# Shaping a helical minibinder against a KilA-N domain protein

The starting design was an 87-residue minibinder that laid its first two helices against a largely helical surface of its target, a bacterial KilA-N domain-containing protein. All structures and outcomes described here are predictions from a structural model, plausible but untested by experiment.

Target sequence, possibly one domain of the protein: MVYADEADLLNVALFGLTAKEWRQNNPDKSGNLRDYATLEQLVVLSNMESINALLIKQGLPQSDRLVQLNRVAITQMKSLVENKNIKQLK

Starting binder: DDDDDYYERLVRHIKRQMKVLRKLVKLARESDDEEEIEELKELINELIDDGEDLVELFLAGDPDVVSEAIRVSEERMDNLVERILSR

Folding the sequences together gives this model.
């Protein structure tokens, strides 16, 4: 197991860093990593929390869960780009 | 041990991938240049397609296949980052 905290599993899958890594990169910012997420990313994160709970119940180890959560994150990030970039810039 | 090396290498790649993806999305959202936006969207789609392919190969579970897929993805990422920096 790479991560002791399920929150960091989700942070890596969606944002590419742990809470500690975020603090190291942002020593002067107040709050935490998720305080700087967009509303859309928070919705994705909420979905990933629900999916992770199901995967834990199914007995999947953390390594398999990271990969599947990352796929969810990638797919939903693609949808956000398609819906937002073209129609909502400016 | 082998599982740990395999997993750690995959995790490092995922972390890099998601950092680059966030940067590309930010650049595309901030750009006023339609040609630049389309180029950035193509890079985003390349990154996403690569990530989807890597997940599929990892789930297939053949160590030699997964190791090669990670190597190829790392090379693609290096090329993509160079293209971003040279803009």
């Amino acid at each position: 197991m790479v991560y002791a905290d399920e929150a960091d599993l989700l942070n890596v899958a969606l944002f590419g860093l742990t809470a500690k890594e975020w603090r190291q990169n942002n020593p002067d910012k107040s709050g935490n990593l998720r305080d700087y997420a967009t509303l859309e990313q928070l919705v994705v994160l909420s979905n990933m929390e629900s999916i992770n709970a199901l995967l834990i119940k199914q007995g999947l180890p953390q390594s398999d869960r990271l990969v599947q959560l990352n796929r969810v994150a990638i797919t939903q990030m693609k949808s956000l780009v398609e819906n937002k970039n073209i129609k909502q810039l400016k | 041990d082998d599982d740990d090396d395999y997993y750690e290498r995959l995790v490092r790649h995922i972390k890099r991938q998601m950092k680059v993806l966030r940067k590309l999305v930010k650049l595309a959202r901030e750009s006023d240049d339609e040609e630049e936006i389309e180029e950035l969207k193509e890079l985003i789609n390349e990154l996403i397609d690569d990530g989807e392919d890597l997940v599929e190969l990892f789930l297939a579970g053949d160590p030699d296949v997964v190791s090669e897929a990670i190597r190829v993805s790392e090379e693609r990422m290096d090329n993509l980052v160079e293209r971003i920096l040279s803009r």

On binder helix 1, Tyr7, Ile14, Met18 and Leu21 covered target residues including Leu14, Leu66 and Met77, while Lys15 formed a salt bridge with target Glu21. Helix 2 ran along the target from Ile86, past Val81, Ile74 and Arg71, to Val67.

Each mutant was made from the parent, the best design up to that point, and compared with it. Swapped residues always belong to the binder, and their contact partners to the target.

## Mutant 1: V55L+E56D+F58W

On helix 2, Val55 rested against target Val67 and Arg71, Glu56 grazed Arg71, and Phe58 lay on Val67. The mutant came out far ahead in the prediction and became the parent.

Leu55 met Asn70 and Arg71, Asp56 formed a salt bridge with Arg71, and Trp58 stayed on Val67. The shorter acid may have placed its charge better, although no swap was tested alone.

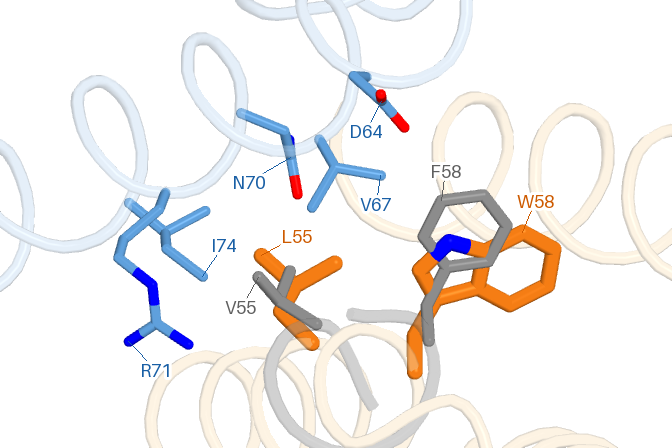
V55L+F58W near target Val67, Asn70 and Arg71, with old side chains gray, new ones orange and target residues blue. In every panel, a dashed line is a polar contact in that particular model; a bond that most other predictions lack is treated as absent in the text.

## Mutant 2: Y7T+S31W+I44N

Tyr7 covered target Ser63 and Leu66, the backbone of loop residue Ser31 hydrogen-bonded to Lys87, and Ile44 touched Val81. Predicted binding was sharply reduced.

Thr7 reached only Met1, Trp31 lost the hydrogen bond, and Asn44 put an amide against nonpolar Val81. Poorer hydrophobic coverage probably contributed.

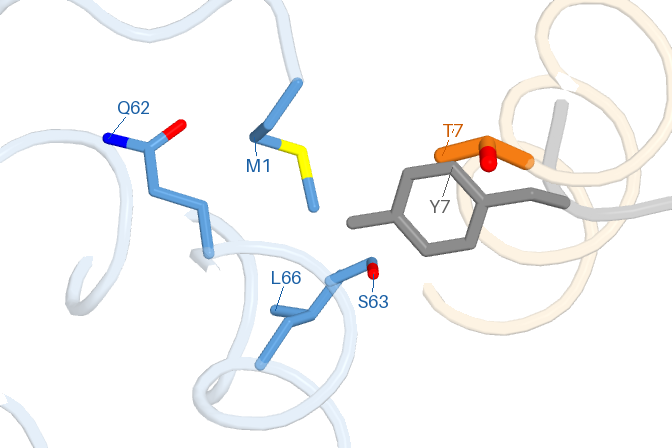
Y7T near target Met1, Ser63 and Leu66.

## Mutant 3: L10D+R22L+L55T

Leu10 brushed target Val67, Arg22 hydrogen-bonded to the Phe15 backbone, and Leu55 lay against Asn70 and Arg71. This combination ranked far lower.

Leu22 settled on Phe15 and Met77, and Thr55 hydrogen-bonded to Arg71, but Asp10 found no partner. Adding polarity near hydrophobic Val67 may have been costly, and both aspartate and threonine form helices less readily than leucine.

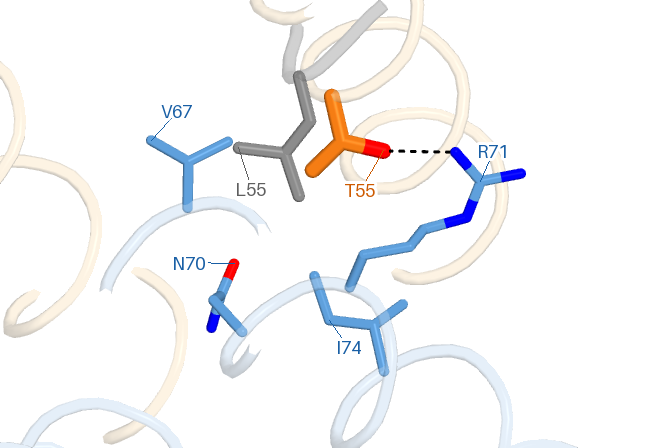
L55T among target Val67, Asn70, Arg71 and Ile74.

## Mutant 4: M18Q+L21E+R22K

In helix 1, Met18 nestled among target Leu14, Phe15, Gly16 and Ile74, Leu21 touched Met77, and Arg22 bonded to the Phe15 backbone. The swaps were expected to hurt badly.

The binder shifted: Glu21 hydrogen-bonded to Ser46 and Asn47, Gln18 made only glancing contacts, and Lys22 had no lasting partner. The original hydrophobic patch probably suited the polar replacements poorly.

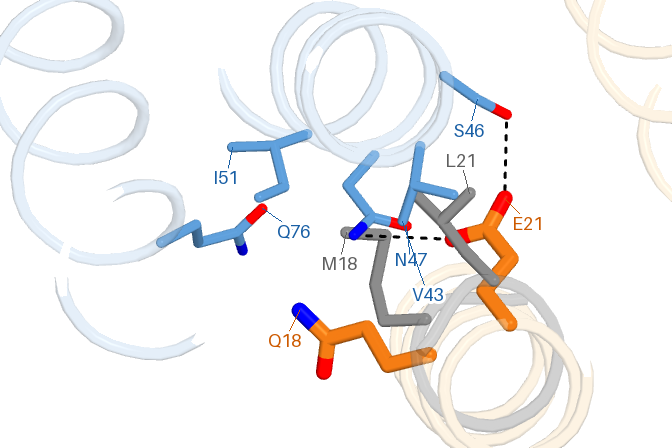
M18Q+L21E near target Val43, Ser46 and Asn47, with the old binder overlaid on the new pose.

## Mutant 5: K15A+R29Q+E38Y+L55V

Lys15 paired with target Glu21, Arg29 held the tail from Ile86 to Lys90, and Leu55 touched Asn70 and Arg71. Glu38 lay clear of the target. Predicted binding was essentially unchanged, and the parent was kept.

Ala15 lost the salt bridge, Gln29 hydrogen-bonded to the Ile86 backbone, and Val55 returned to Val67 and Arg71. Unless effects cancelled, neither that bridge nor the extra reach of leucine was essential.

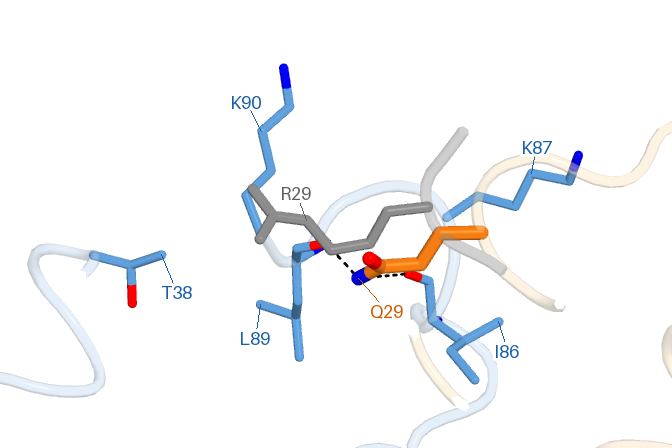
R29Q beside target Ile86, Lys87, Leu89 and Lys90.

## Mutant 6: K41M+N45Q+E52L+D56Q

Along helix 2, Lys41 touched target Ile86 and Asn45 skimmed the surface near Val81. Glu52 bonded to Thr75 and Lys78, and Asp56 paired with Arg71. The mutant fell far behind in the prediction.

Met41 moved to Val81 and Asn85, Leu52 offered only packing against Arg71 and Ile74, and Gln56 disengaged. Removing acids opposite this basic stretch was a likely cause.

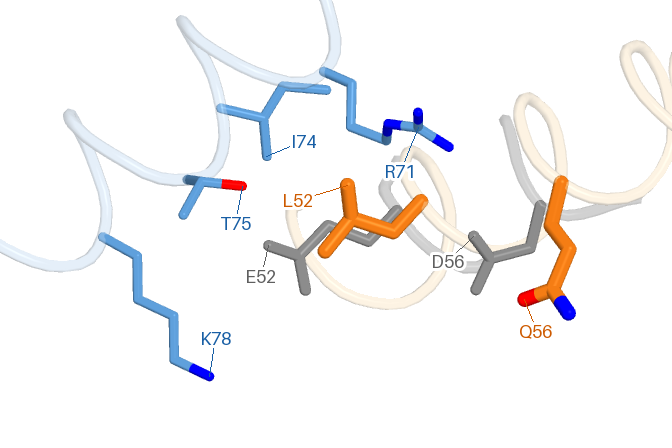
E52L+D56Q opposite target Arg71, Ile74, Thr75 and Lys78.

## Mutant 7: M18F+I48L+D56P+L59I

Met18 occupied the patch around target Leu14, Ile48 lay on Ile74, Met77 and Lys78, Asp56 paired with Arg71, and Leu59 touched Val67. The result ranked much worse.

The binder adopted a different pose, with Phe18 near Val43 and Leu80, and Leu48 near Leu45. Proline may have distorted helix 2 as well as removing the salt bridge, and the rigid phenyl ring may have fitted the methionine site poorly.

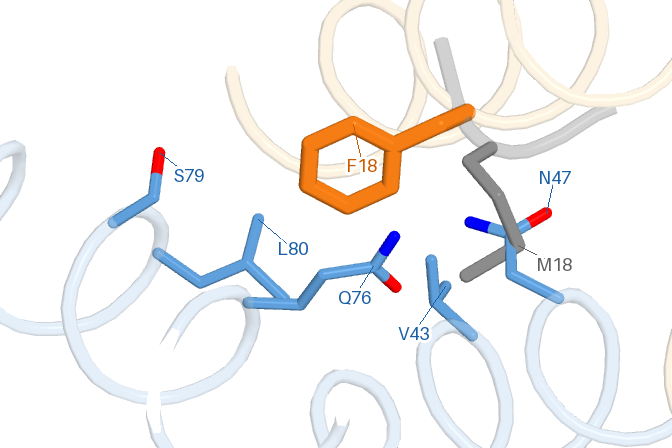
M18F near target Val43, Asn47, Gln76 and Leu80, with the old binder overlaid on the new pose.

## Mutant 8: I14V+S31A+L55Y

Ile14 and Leu55 both touched target Asn70, while the Ser31 backbone bonded to Lys87. Predicted binding was greatly reduced.

Val14 still reached Asn70, Ala31 kept the backbone bond, and Tyr55 added a hydrogen bond to Asn70. However, binder Glu52 lost its bond to target Thr75, suggesting that the bulky ring disturbed its neighbors.

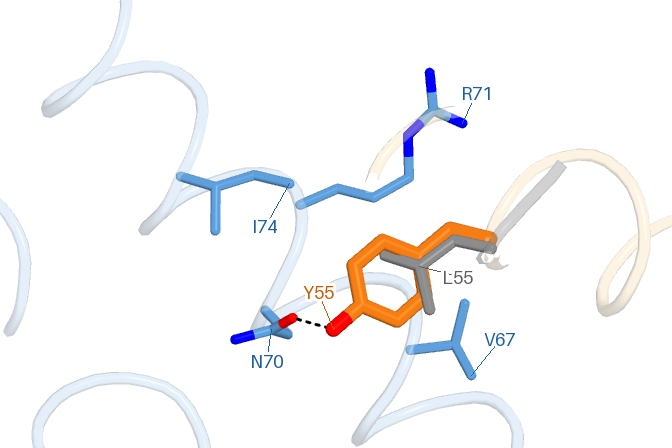
L55Y among target Val67, Asn70, Arg71 and Ile74.

## Mutant 9: I44V+G51A+L55F

Ile44 rested on target Val81, Gly51 grazed Ile74, and Leu55 met Asn70 and Arg71. This mutant ranked lower than the parent.

Val44 and Ala51 kept similar contacts, while Phe55 spread onto Val67 and Ile74. Binder Glu52 lost hold of target Ile74 and Thr75, again consistent with crowding by an aromatic residue at position 55.

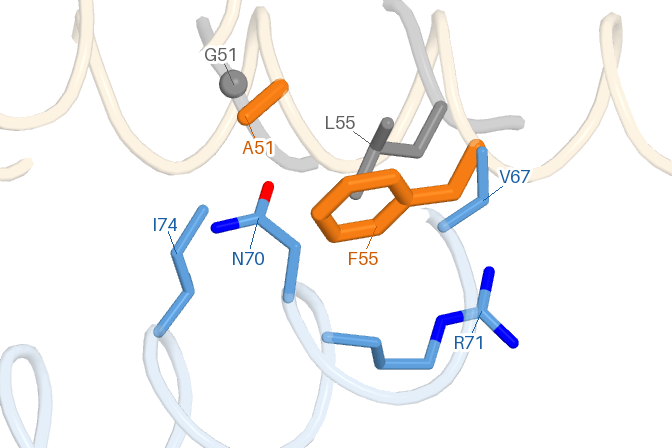
L55F+G51A facing target Val67, Asn70, Arg71 and Ile74.

## Mutant 10: Y7F+K19L+N45L

Tyr7 lay on target Ser63 and Leu66, whereas Lys19 and Asn45 only brushed the surface near Phe15 and Val81, respectively. The prediction came out about level, so the parent stayed.

Phe7 kept the tyrosine's contacts and added Met1, suggesting that the hydroxyl was dispensable. Leu45 settled against Lys78, Val81 and Glu82, but binder Ile44 left Val81, perhaps offsetting the gain.

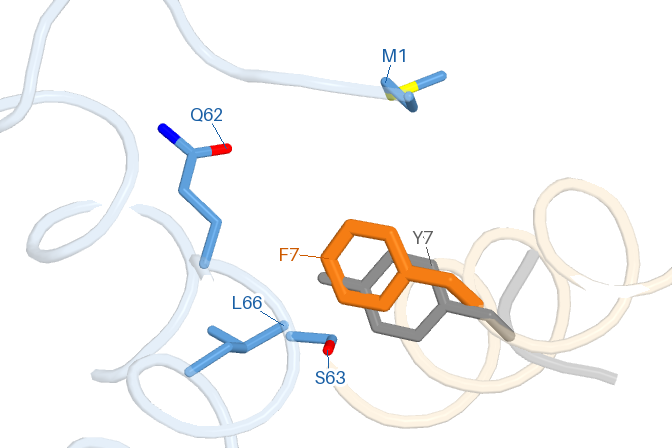
Y7F near target Met1, Ser63 and Leu66.

## Mutant 11: L10Y+R29I+D32K+D56Y

Leu10 lightly touched target Val67, and loop residue Asp32 grazed Lys87. Arg29 held the target's tail, and Asp56 paired with Arg71. Together the swaps were expected to hurt.

The pose shifted. Tyr10 covered Leu66 and Val67, but Ile29 lost the hydrogen bonds to the tail, and Lys32 and Tyr56 had no stable partners. Losing polar anchors at both ends probably let the binder slide.

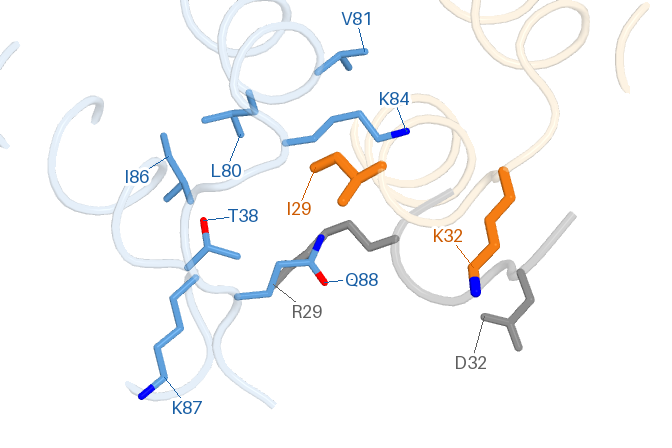
R29I+D32K near target Val81, Lys84, Ile86 and Lys87.

## Mutant 12: I37T+N45H+D49Q

On helix 2, Ile37 skimmed target Ile86 and Lys87, Asn45 sat loosely near Glu82, and Asp49 formed a salt bridge with Lys78. The ranking hardly moved, and the parent was retained.

Thr37 gained a hydrogen bond to Lys87, His45 remained peripheral, and Gln49 lost the bridge. That bridge was perhaps expendable because binder Glu52 also paired with Lys78.

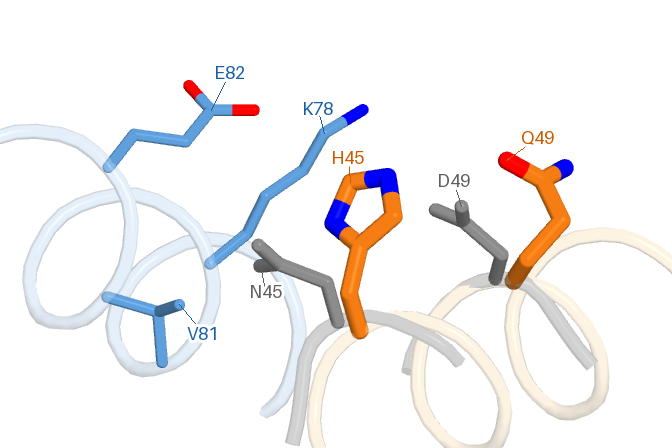
N45H+D49Q opposite target Lys78, Val81 and Glu82.

## Mutant 13: K15L+K19S+A28Y+R29D

On helix 1, Lys15 paired with target Glu21, Lys19 brushed the loop around Gly16, Ala28 touched Ile86, and Arg29 gripped the tail. The mutant ranked far worse.

The model could not place the binder reliably, so contacts cannot explain the result. Tyr28 might have crowded Ile86, or the loss of positive charge might have mattered.

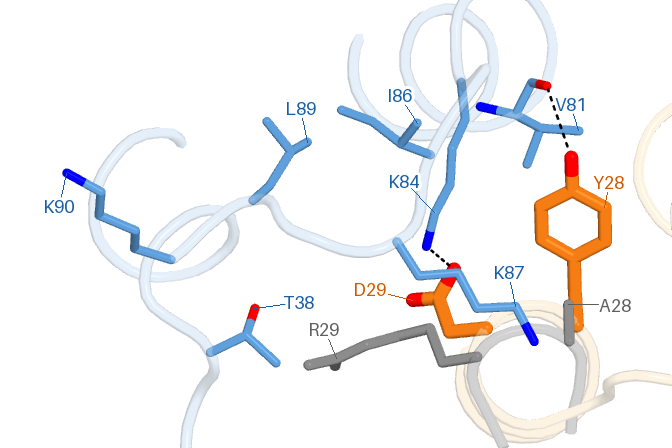
R29D+A28Y near target Ile86, Lys87, Leu89 and Lys90.

## Mutant 14: Y7W+E30D+S31A+E38D

Tyr7 covered target Ser63 and Leu66, Glu30 grazed Lys87, and Ser31 bonded to that lysine through its backbone. Glu38 had no partner. Predicted binding was about the same, leaving the parent in place.

Trp7 lay on Met1 and Ser63, and Ala31 preserved the backbone bond. Position 7 appeared to accept a range of aromatic rings.

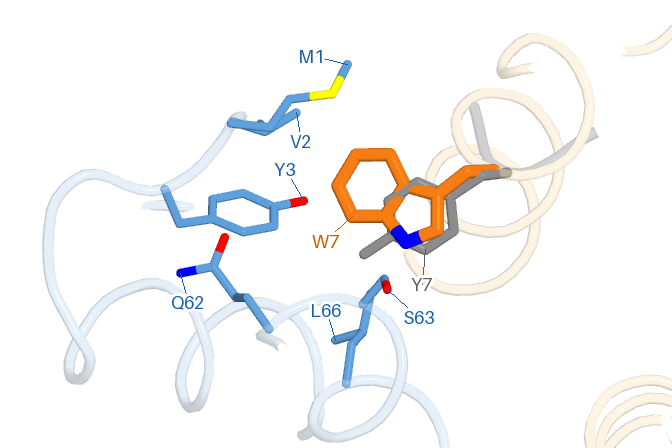
Y7W near target Met1, Ser63 and Leu66.

## Mutant 15: R22I+R29K+N45R+L59E

Arg22 bonded to the backbone of target Phe15, Arg29 held the tail, Asn45 lay at the interface edge, and Leu59 touched Val67. Predicted binding improved, and this mutant became the parent.

Ile22 rested against Phe15, Lys29 kept the hydrogen bonds to the tail, and Arg45 only grazed Glu82. Glu59 retained Val67 while adding a hydrogen bond to Gln68 and a salt bridge with Arg71. Its nonpolar stem and charged tip plausibly suited this mixed surface, though its contribution was not isolated.

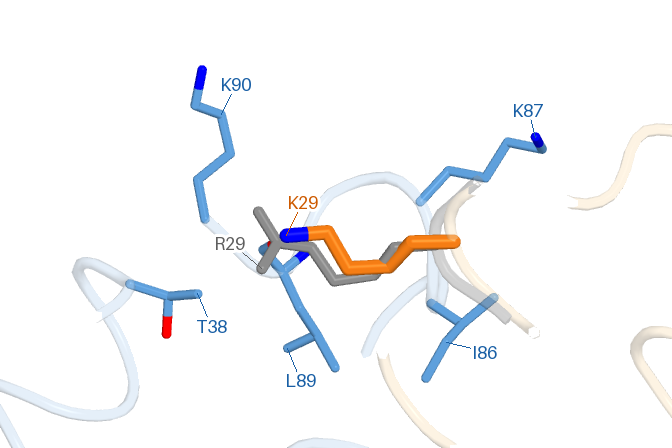
R29K beside target Ile86, Lys87, Leu89 and Lys90.

## Mutant 16: E30L+S31D+L55T+D56E

Glu30 and Ser31 adjoined target Lys87, Leu55 covered Val67, Asn70 and Arg71, and Asp56 paired with Arg71. The prediction put this mutant far behind its parent.

Contacts at positions 30 and 31 persisted, but Thr55 no longer reached Asn70, and Glu56 merely brushed Arg71. Since valine had been tolerated at 55, threonine's polarity or the lost salt bridge seemed a likelier cause than reduced size.

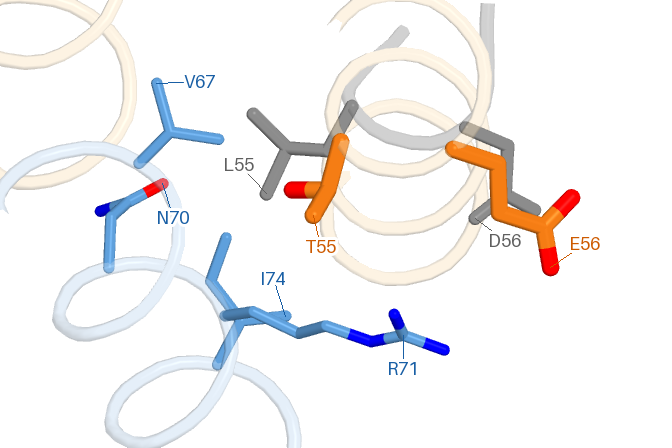
L55T+D56E facing target Val67, Asn70, Arg71 and Ile74.

## Mutant 17: D49Y+D56W+W58I+E59Y

Asp49 paired with target Lys78, Asp56 and Glu59 shared Arg71, and Trp58 lay on Val67. These swaps were expected to hurt severely.

Ile58 still touched Val67, but none of the new aromatic residues made lasting contact. Stripping acids from around Arg71 probably mattered more than removing Asp49, whose loss had been tolerated earlier.

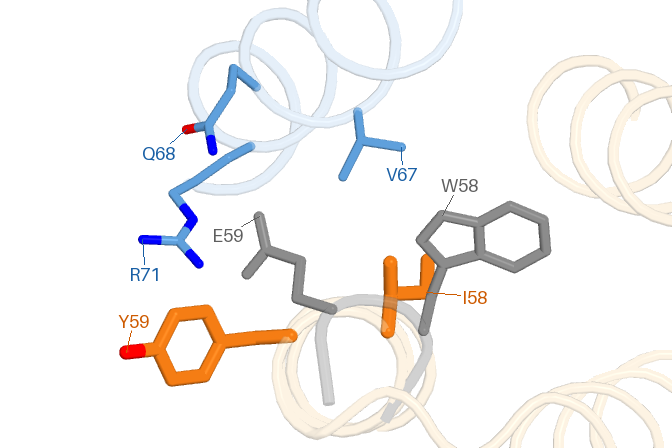
E59Y+W58I near target Val67, Gln68 and Arg71.

## What the target wants from a binder

Mutant 15 was the best design overall and ranked far higher than the start. It carried R22I+R29K+N45R+V55L+E56D+F58W+L59E.

Final binder: DDDDDYYERLVRHIKRQMKVLIKLVKLAKESDDEEEIEELKELIRELIDDGEDLLDLWEAGDPDVVSEAIRVSEERMDNLVERILSR

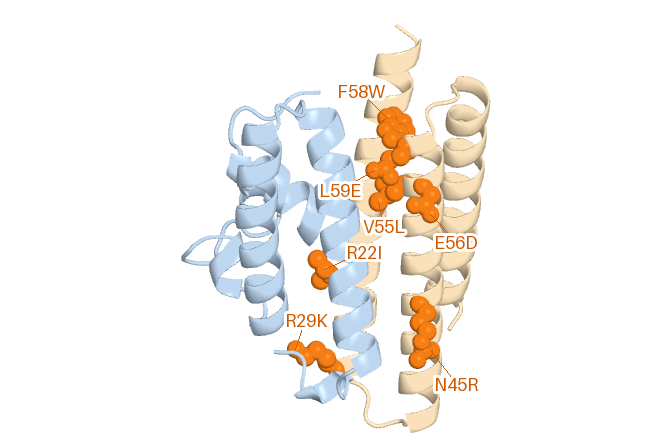
The final complex, with the target pale blue, the binder pale orange and side chains that differ from the start as orange spheres.

Because swaps always came in groups, preferences at single positions are inferences. The predictions favored a hydrophobic center, with binder Met18, Leu21, Ile44 and Ile48 covering target Leu14, Ile74, Met77 and Val81. Beside it, they favored acids on helix 2: Glu52 for target Thr75 and Lys78, and Asp56 and Glu59 for target Arg71. Every mutant that replaced Asp56 ranked lower, even when glutamate preserved the charge.

Elsewhere on the binder, the predictions favored an aromatic ring at 7, leucine or valine at 55, and a long polar side chain at 29 (lysine, arginine or glutamine) able to hydrogen-bond to the backbone of the target's tail. Positions 38 and 45 appeared permissive. The predictions argued against polar residues in the hydrophobic center, threonine or aromatic rings at 55, proline within helix 2, and trading the acids around target Arg71 for hydrophobic bulk.